# Editing a minibinder against Vibrio ribosome recycling factor

Target sequence: MSKNKITVPLPSLIHRIGGENAKRAKSIALQHQAELKRIRRSRNWQVAADFENLRAFSAALIERDHETYLFIIKKIDERVETLREQHLPMSEQLSALILANPNITLAELMERTNCTLAQARTARFEADIM

Starting binder: SRARRRARRTFFEFMEEARKLGAFLLLEYYIAKGRRRRRRGGGRERREALAEGMREHLKAARSMLSKEDIDKLSRLYEAFRRAVAQ

A model of the two together, with the target as the first chain:
């Protein structure tokens, strides 16, 4: 069982973006090792992927047409923020390590803190902004 | 420097607002896009690329956010630009 697999619920996707756009989004998701599928006998859809692939999928949707895919982009964003909030003390630890050693690698961050790859990448992104 | 601390604080506030508004991945995308255009450079070039990413994010976010929220992000963007210019 993958420790990094994330599932993002997309309730009533077809009503929000339409069938053609959902079909296109499903194709784009496959290009990024993400699985966008309808929940059997439901109006609800979901997309499942590890954190890196969800970010890549979101970026591809933004590049293609952020207005059309806004619903999916926001749902992925909400899930990512929820996960971040659950790990706020970890994010502070990672920030401190990066400030102390700006050249620290993602692997070193994960080894020292037992964080996920997703957490380490987020901390590096925030540190590298300034 | 005082200007750099102000720029950092202002960017952090902008980023936290984007998170609250469900617009963080959009911001991340445009910042990354701006970095891809940047050649190897110092802190000034990094801050300029960041400002460009924030500007592009605001343009895209107009379709997803309320006028009030856009105005708030715009004020933070302008404060960042002023701090970077010093």
């Amino acid at each position: 069982m993958s420790k990094n697999k994330i599932t993002v619920p997309l309730p009533s996707l077809i009503h929000r973006i339409g069938g053609e756009n959902a079909k296109r989004a499903k194709s784009i998701a496959l290009q990024h090792q993400a699985e966008l599928k309808r929940i059997r006998r439901s109006r609800n859809w979901q997309v499942a992927a590890d954190f890196e692939n969800l970010r890549a999928f979101s970026a591809a949707l933004i590049e293609r047409d952020h207005e059309t895919y806004l619903f999916i982009i926001k749902k992925i964003d909400e899930r990512v923020e929820t996960l971040r909030e659950q790990h706020l003390p970890m994010s502070e630890q990672l920030s401190a390590l990066i400030l102390a050693n700006p050249n620290i690698t993602l692997a070193e961050l994960m080894e020292r803190t037992n964080c996920t790859l997703a957490q380490a990448r987020t901390a590096r992104f925030e540190a590298d902004i300034m | 420097s005082r200007a750099r601390r102000r720029a950092r604080r202002t960017f952090f506030e902008f980023m936290e607002e984007a998170r609250k508004l469900g617009a963080f991945l959009l911001l991340e995308y445009y910042i990354a896009k701006g970095r891809r255009r940047r050649r190897r450079g110092g802190g000034r070039e990094r801050r300029e690329a960041l400002a460009e990413g924030m500007r592009e994010h605001l343009k895209a976010a107009r379709s997803m956010l309320s006028k009030e929220d856009i105005d708030k992000l715009s004020r933070l963007y302008e404060a960042f630009r002023r701090a970077v210019a010093q």

All structures and effects described here come from computational prediction, and none has been confirmed by experiment.

## p.Tyr29Phe, p.Arg46Tyr and p.Phe80Tyr

This variant is more likely to bind, by the model, and becomes the working design. In binder helix 3, Arg46 only grazes target Asp128, whereas Tyr46 lies against target Ile129 and Met130, a hydrophobic patch suited to a ring. Phe29 in helix 2 keeps the tyrosine's contacts, and Tyr80 in helix 4 makes no lasting ones. Tyr46 is a plausible source of the gain, but the edits come together and the binder also shifts, bringing its Phe12 onto target Leu99.

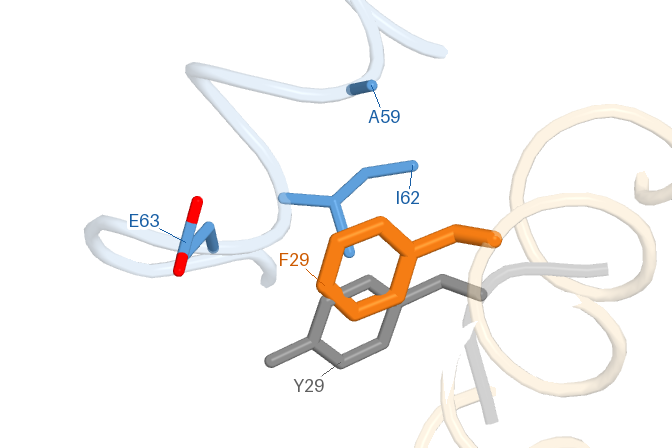
The p.Tyr29Phe edit beside target Ala59, Ile62 and Glu63, with the old side chain gray, the new one orange and target residues blue. These views use one predicted model apiece and draw its polar contacts as dashes; only those that persist from model to model count as bonds in the text.

## p.Tyr30His, p.Arg35Asn and p.Tyr46Leu

These edits are predicted to be severely damaging. The model cannot place the binder reliably, so only the old contacts offer clues. In helix 2, Tyr30 touches target Ile62 and Arg35 forms a salt bridge with target Glu126, which neutral asparagine cannot replace. Leucine at 46 may also cover target Ile129 and Met130 less well than a ring.

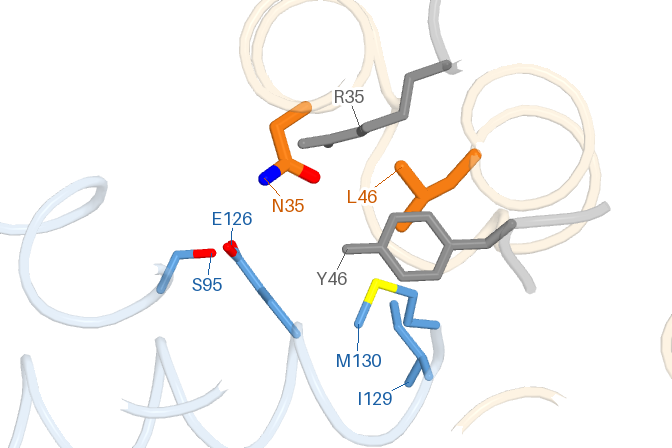
The p.Tyr46Leu and p.Arg35Asn edits with target Glu126, Ile129 and Met130.

## p.Arg38Trp and p.Tyr77Lys

By the model, this variant is far less likely to bind. Trp38, in a binder loop, reaches target Phe125 and Ile129 where arginine had no lasting partner. Position 77 in helix 4 stays clear of the target with either residue. The contacts do not explain the loss.

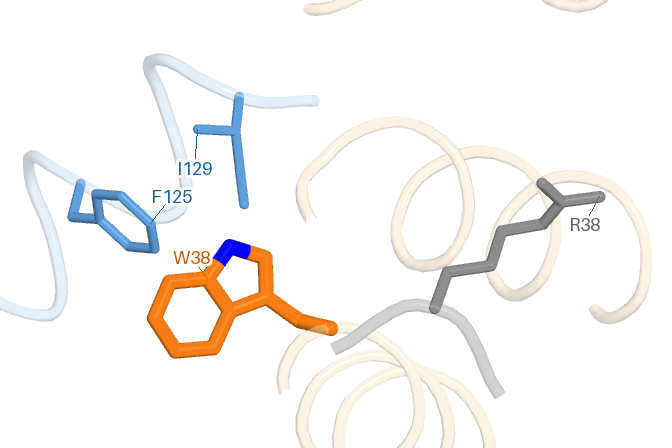
The p.Arg38Trp edit beside target Phe125 and Ile129.

## p.Arg19Lys, p.Phe24Arg and p.Ser63Arg

The combination is predicted to be damaging. Arg19 in binder helix 1 forms salt bridges with target Glu81 and Glu92, while Lys19 merely rests against Glu81. Arg24 in helix 2 takes over the Glu92 bridge but sits near the like charge of target Arg84. Arg63 in helix 3 pairs with target Glu67. The new charge pairs may not repay those lost.

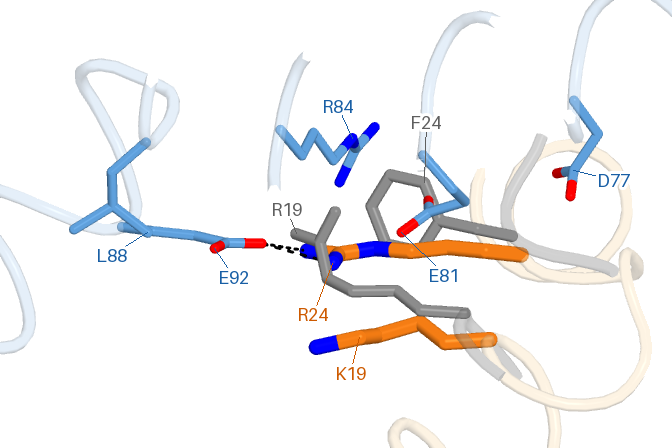
The p.Phe24Arg and p.Arg19Lys edits among target Asp77, Glu81, Arg84 and Glu92.

## p.Arg19Leu and p.Tyr46Leu

Here the model makes binding much less likely and finds no trustworthy arrangement of the complex. Leu19 cannot pair with target Glu81 or Glu92, and Leu46 removes the ring from target Ile129 and Met130. Either loss could be responsible.

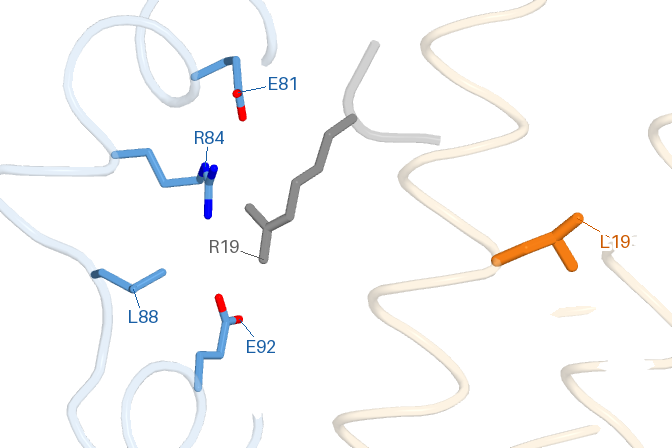
The p.Arg19Leu edit, laid onto the earlier design's pose, near target Glu81, Arg84 and Glu92.

## p.Arg19Leu and p.Leu25Glu

The predicted damage is large, and the binder's placement is again uncertain. Leu25 in binder helix 2 lies against target Ile76 and Asp77, and its backbone hydrogen-bonds to Asp77. Glutamate would put a negative charge beside both a hydrophobic side chain and another acid. The loss of binder Arg19 prevents blaming that edit alone.

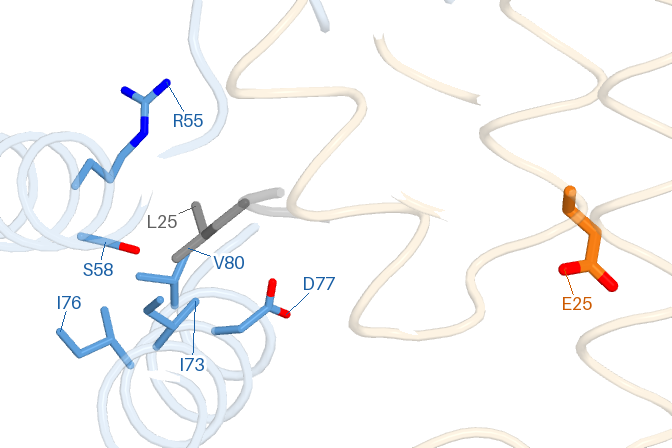
The p.Leu25Glu edit, laid onto the earlier design's pose, near target Ile76, Asp77 and Val80.

## p.Phe29Tyr and p.His57Phe

This pair is predicted to be advantageous and is carried forward in the working design. Restored Tyr29 keeps the ring against target Ala59, Ile62 and Glu63, and its hydroxyl allows a hydrogen bond to Glu63. Tyrosine thus suits a surface that is partly hydrophobic and partly acidic. Position 57 in helix 3 has no lasting target contact before or after, though an indirect contribution remains possible.

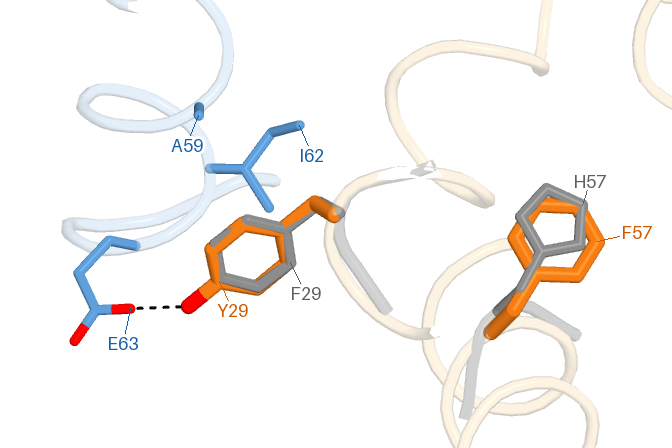
The p.Phe29Tyr and p.His57Phe edits, with target Ala59, Ile62 and Glu63.

## p.Arg5Asn, p.Tyr29Ser and p.Ala60Leu

Binding becomes far less likely, by the model, which yields no dependable complex. Ser29 keeps a hydroxyl but lacks the ring that covers target Ala59 and Ile62. Ala60 in helix 3 sits against target His66 and hydrogen-bonds to it through the backbone, so leucine may crowd that approach. Arg5 in helix 1 has no steady contact to lose.

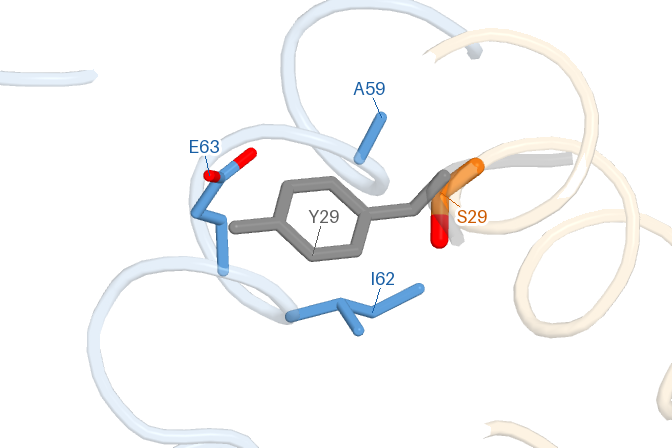
The p.Tyr29Ser edit beside target Ala59, Ile62 and Glu63.

## p.Met15Lys and p.Leu26Met

Both edits together are predicted to be tolerated, leaving the working design as it is. In helix 2, flexible, hydrophobic Met26 meets target Ile62 and His66 just as leucine does. Neither residue at position 15 in helix 1 engages the target steadily.

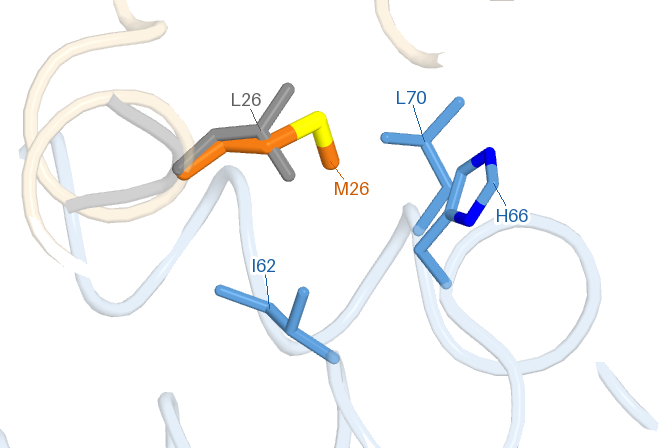
The p.Leu26Met edit with target Ile62, His66 and Leu70.

## p.Leu25Ile and p.Glu28Trp

The model rates this variant much less likely to bind. Ile25 keeps the backbone bond to target Asp77 but loses target Ile76 and Val80, perhaps because it branches closer to the backbone. Trp28, also in helix 2, touches target Arg55 and Glu92 but gives up glutamate's salt bridge to Arg55. Binder Leu26 and Ala60 also lose interactions with target His66.

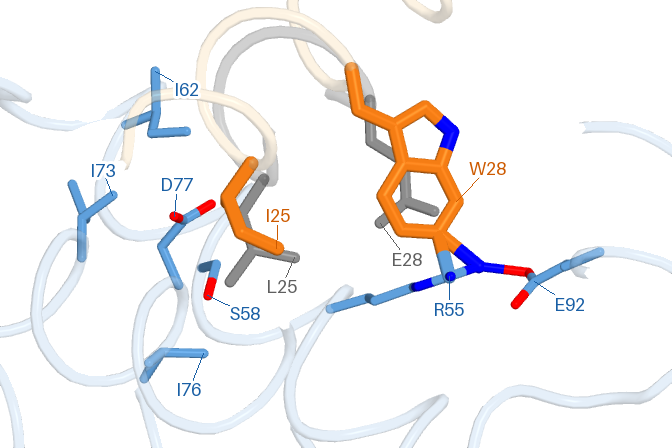
The p.Leu25Ile and p.Glu28Trp edits among target Arg55, Ile76, Asp77 and Glu92.

## p.Leu26Met and p.Gly53Ala

The predicted chance of binding is essentially unchanged, and neither edit is kept. Met26 again preserves the contacts with target Ile62 and His66. Position 53 in helix 3 lacks a steady target partner as glycine or alanine.

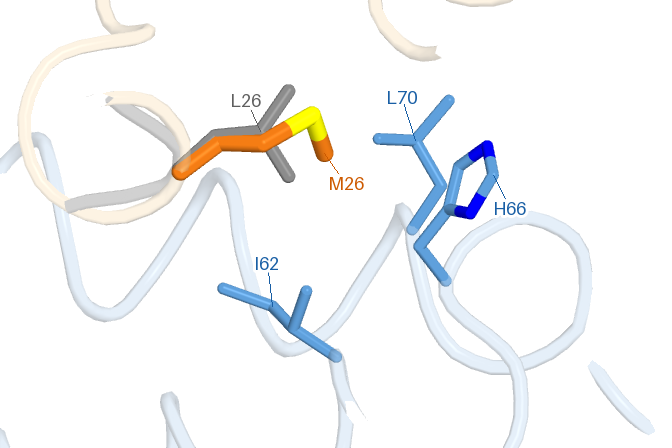
The p.Leu26Met edit near target Ile62 and His66.

## p.Ser63Val and p.Met64Trp

These helix 3 edits are tolerated in the prediction but not adopted. Val63 touches target Glu67 as serine does. Trp64 retains methionine's contacts with target Leu70 and Lys74 and adds Ile73, while binder Leu26 loses target His66. This site appears to have room for a large ring without rewarding it.

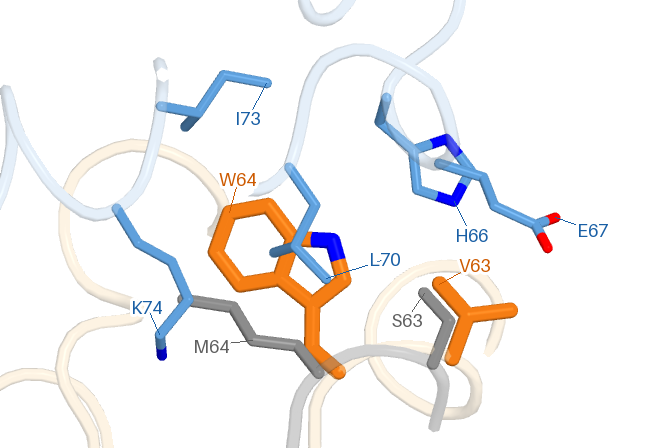
The p.Met64Trp and p.Ser63Val edits with target Glu67, Leu70, Ile73 and Lys74.

## p.Phe12Glu, p.Arg38Trp and p.Tyr77Lys

This variant is about as likely to bind as the working design, by the model, and is set aside. Glu12 in helix 1 loses the contact with target Leu99, Trp38 gains target Phe125 and Ile129, and Lys77 stays unengaged. The last two edits were predicted to be very damaging earlier. Their effect seems to depend on the surrounding sequence, for reasons the contacts leave unclear.

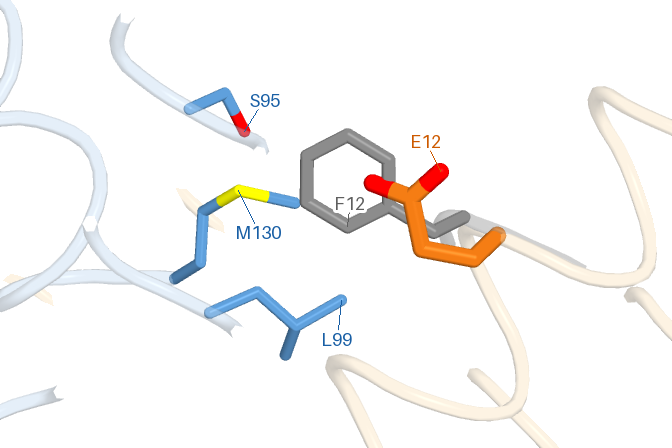
The p.Phe12Glu edit near target Ser95, Leu99 and Met130.

## p.Arg4Glu, p.Tyr46Arg and p.Met64Tyr

The model predicts damage from this set. Arg46 leaves target Ile129 and Met130 and only brushes Asp128, and the binder shifts. Tyr64 keeps target Leu70 and Lys74, while Glu4 in helix 1 loses just a marginal contact with target Asp128. Removing Tyr46 is the likeliest cause, though it is not isolated.

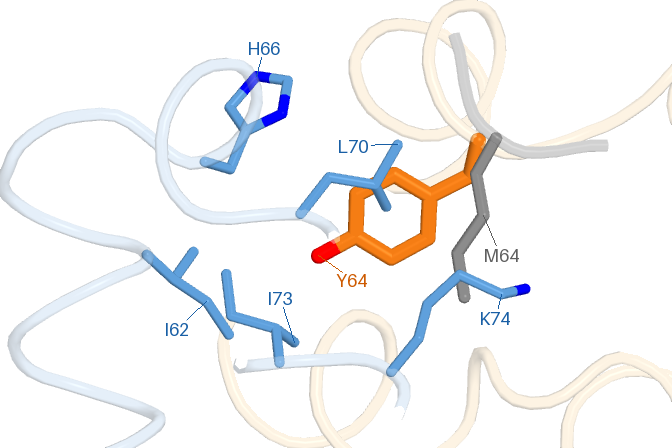
The p.Met64Tyr edit beside target Leu70, Ile73 and Lys74.

## p.Leu25Met, p.Leu26Phe and p.Arg47Tyr

Together these are predicted to be severely damaging. Met25 trades target Ile76 and Val80 for Arg55, while bulkier Phe26 additionally reaches target Leu70 and Ile73. In helix 3, Tyr47 loses arginine's hydrogen bond to the backbone of target Ile129 and its contact with Met130. The binder shifts, and its Tyr46 also leaves target Met130, suggesting that local gains cannot offset a disturbed fit.

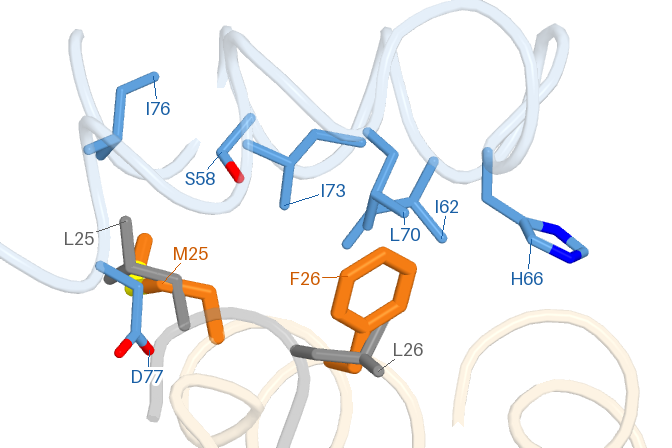
The p.Leu25Met and p.Leu26Phe edits among target Ile62, His66, Leu70, Ile73, Ile76 and Asp77.

## p.Phe12Tyr and p.Leu26Met

The prediction treats this pair as neutral, so the working design stands. Tyr12 keeps a ring on target Leu99, and Met26 keeps target Ile62 and His66. Both edits preserve the side chain's general character.

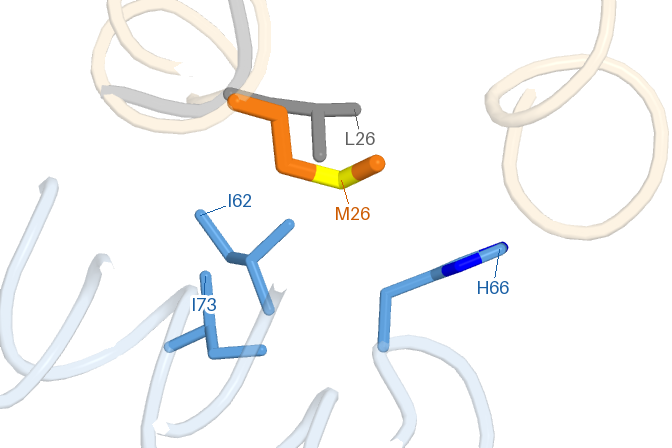
The p.Leu26Met edit with target Ile62, His66 and Ile73.

## p.Phe12Arg and p.Lys33Arg

This variant is less likely to bind, by the model. Arg12 loses target Leu99, and Arg33 in helix 2 loses lysine's faint contact with target Glu63. The tolerated Glu12 variant also lacks the Leu99 contact, so that loss is an incomplete explanation. Here the binder also shifts and its Tyr46 slips off target Met130, which may matter more.

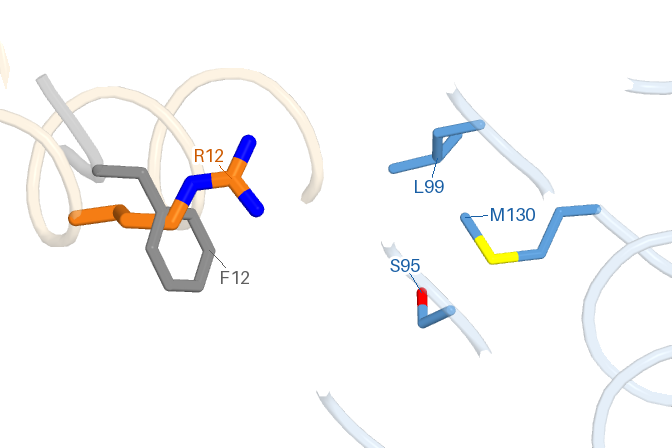
The p.Phe12Arg edit near target Ser95, Leu99 and Met130.

## The resulting design and the target's preferences

The best design carries p.Arg46Tyr, p.His57Phe and p.Phe80Tyr, with position 29 back at tyrosine. By the model, it is far more likely to bind than the starting binder, and its interface is predicted with confidence.

Final binder: SRARRRARRTFFEFMEEARKLGAFLLLEYYIAKGRRRRRRGGGREYREALAEGMREFLKAARSMLSKEDIDKLSRLYEAYRRAVAQ

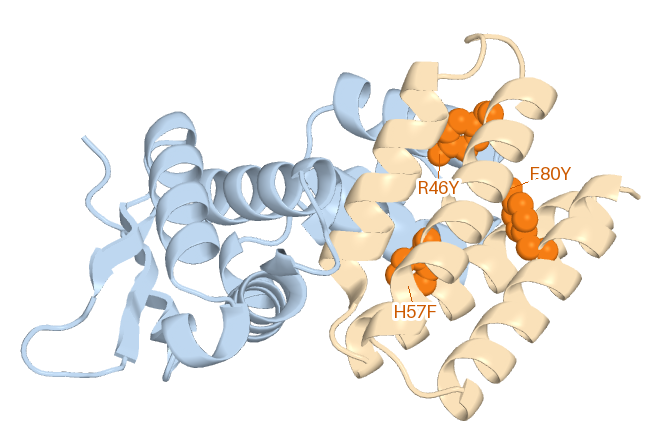
The final complex, with the target pale blue, the binder pale orange and side chains that differ from the start as orange spheres.

The predictions, drawn from combined edits, favor a binder whose helix 2 fits the target closely. They favor leucine at 25 against target Ile76 and Val80, with a backbone bond to Asp77, and leucine or methionine at 26 against target Ile62 and His66. Glutamate at 28 pairs with target Arg55, and tyrosine at 29 covers target Ala59 and Ile62 while bonding to Glu63.

On the other helices, they favor binder Arg19 opposite target Glu81, binder Tyr46 and Arg47 at target Ile129 and Met130, and small binder Ala60 beside target His66. Binder positions 12, 63 and 64 accept some variety. The predictions argue against removing arginine at 19 or 47, losing the ring at 29 or 46, reshaping or charging position 25, and trading the salt bridge at 28 for bulk.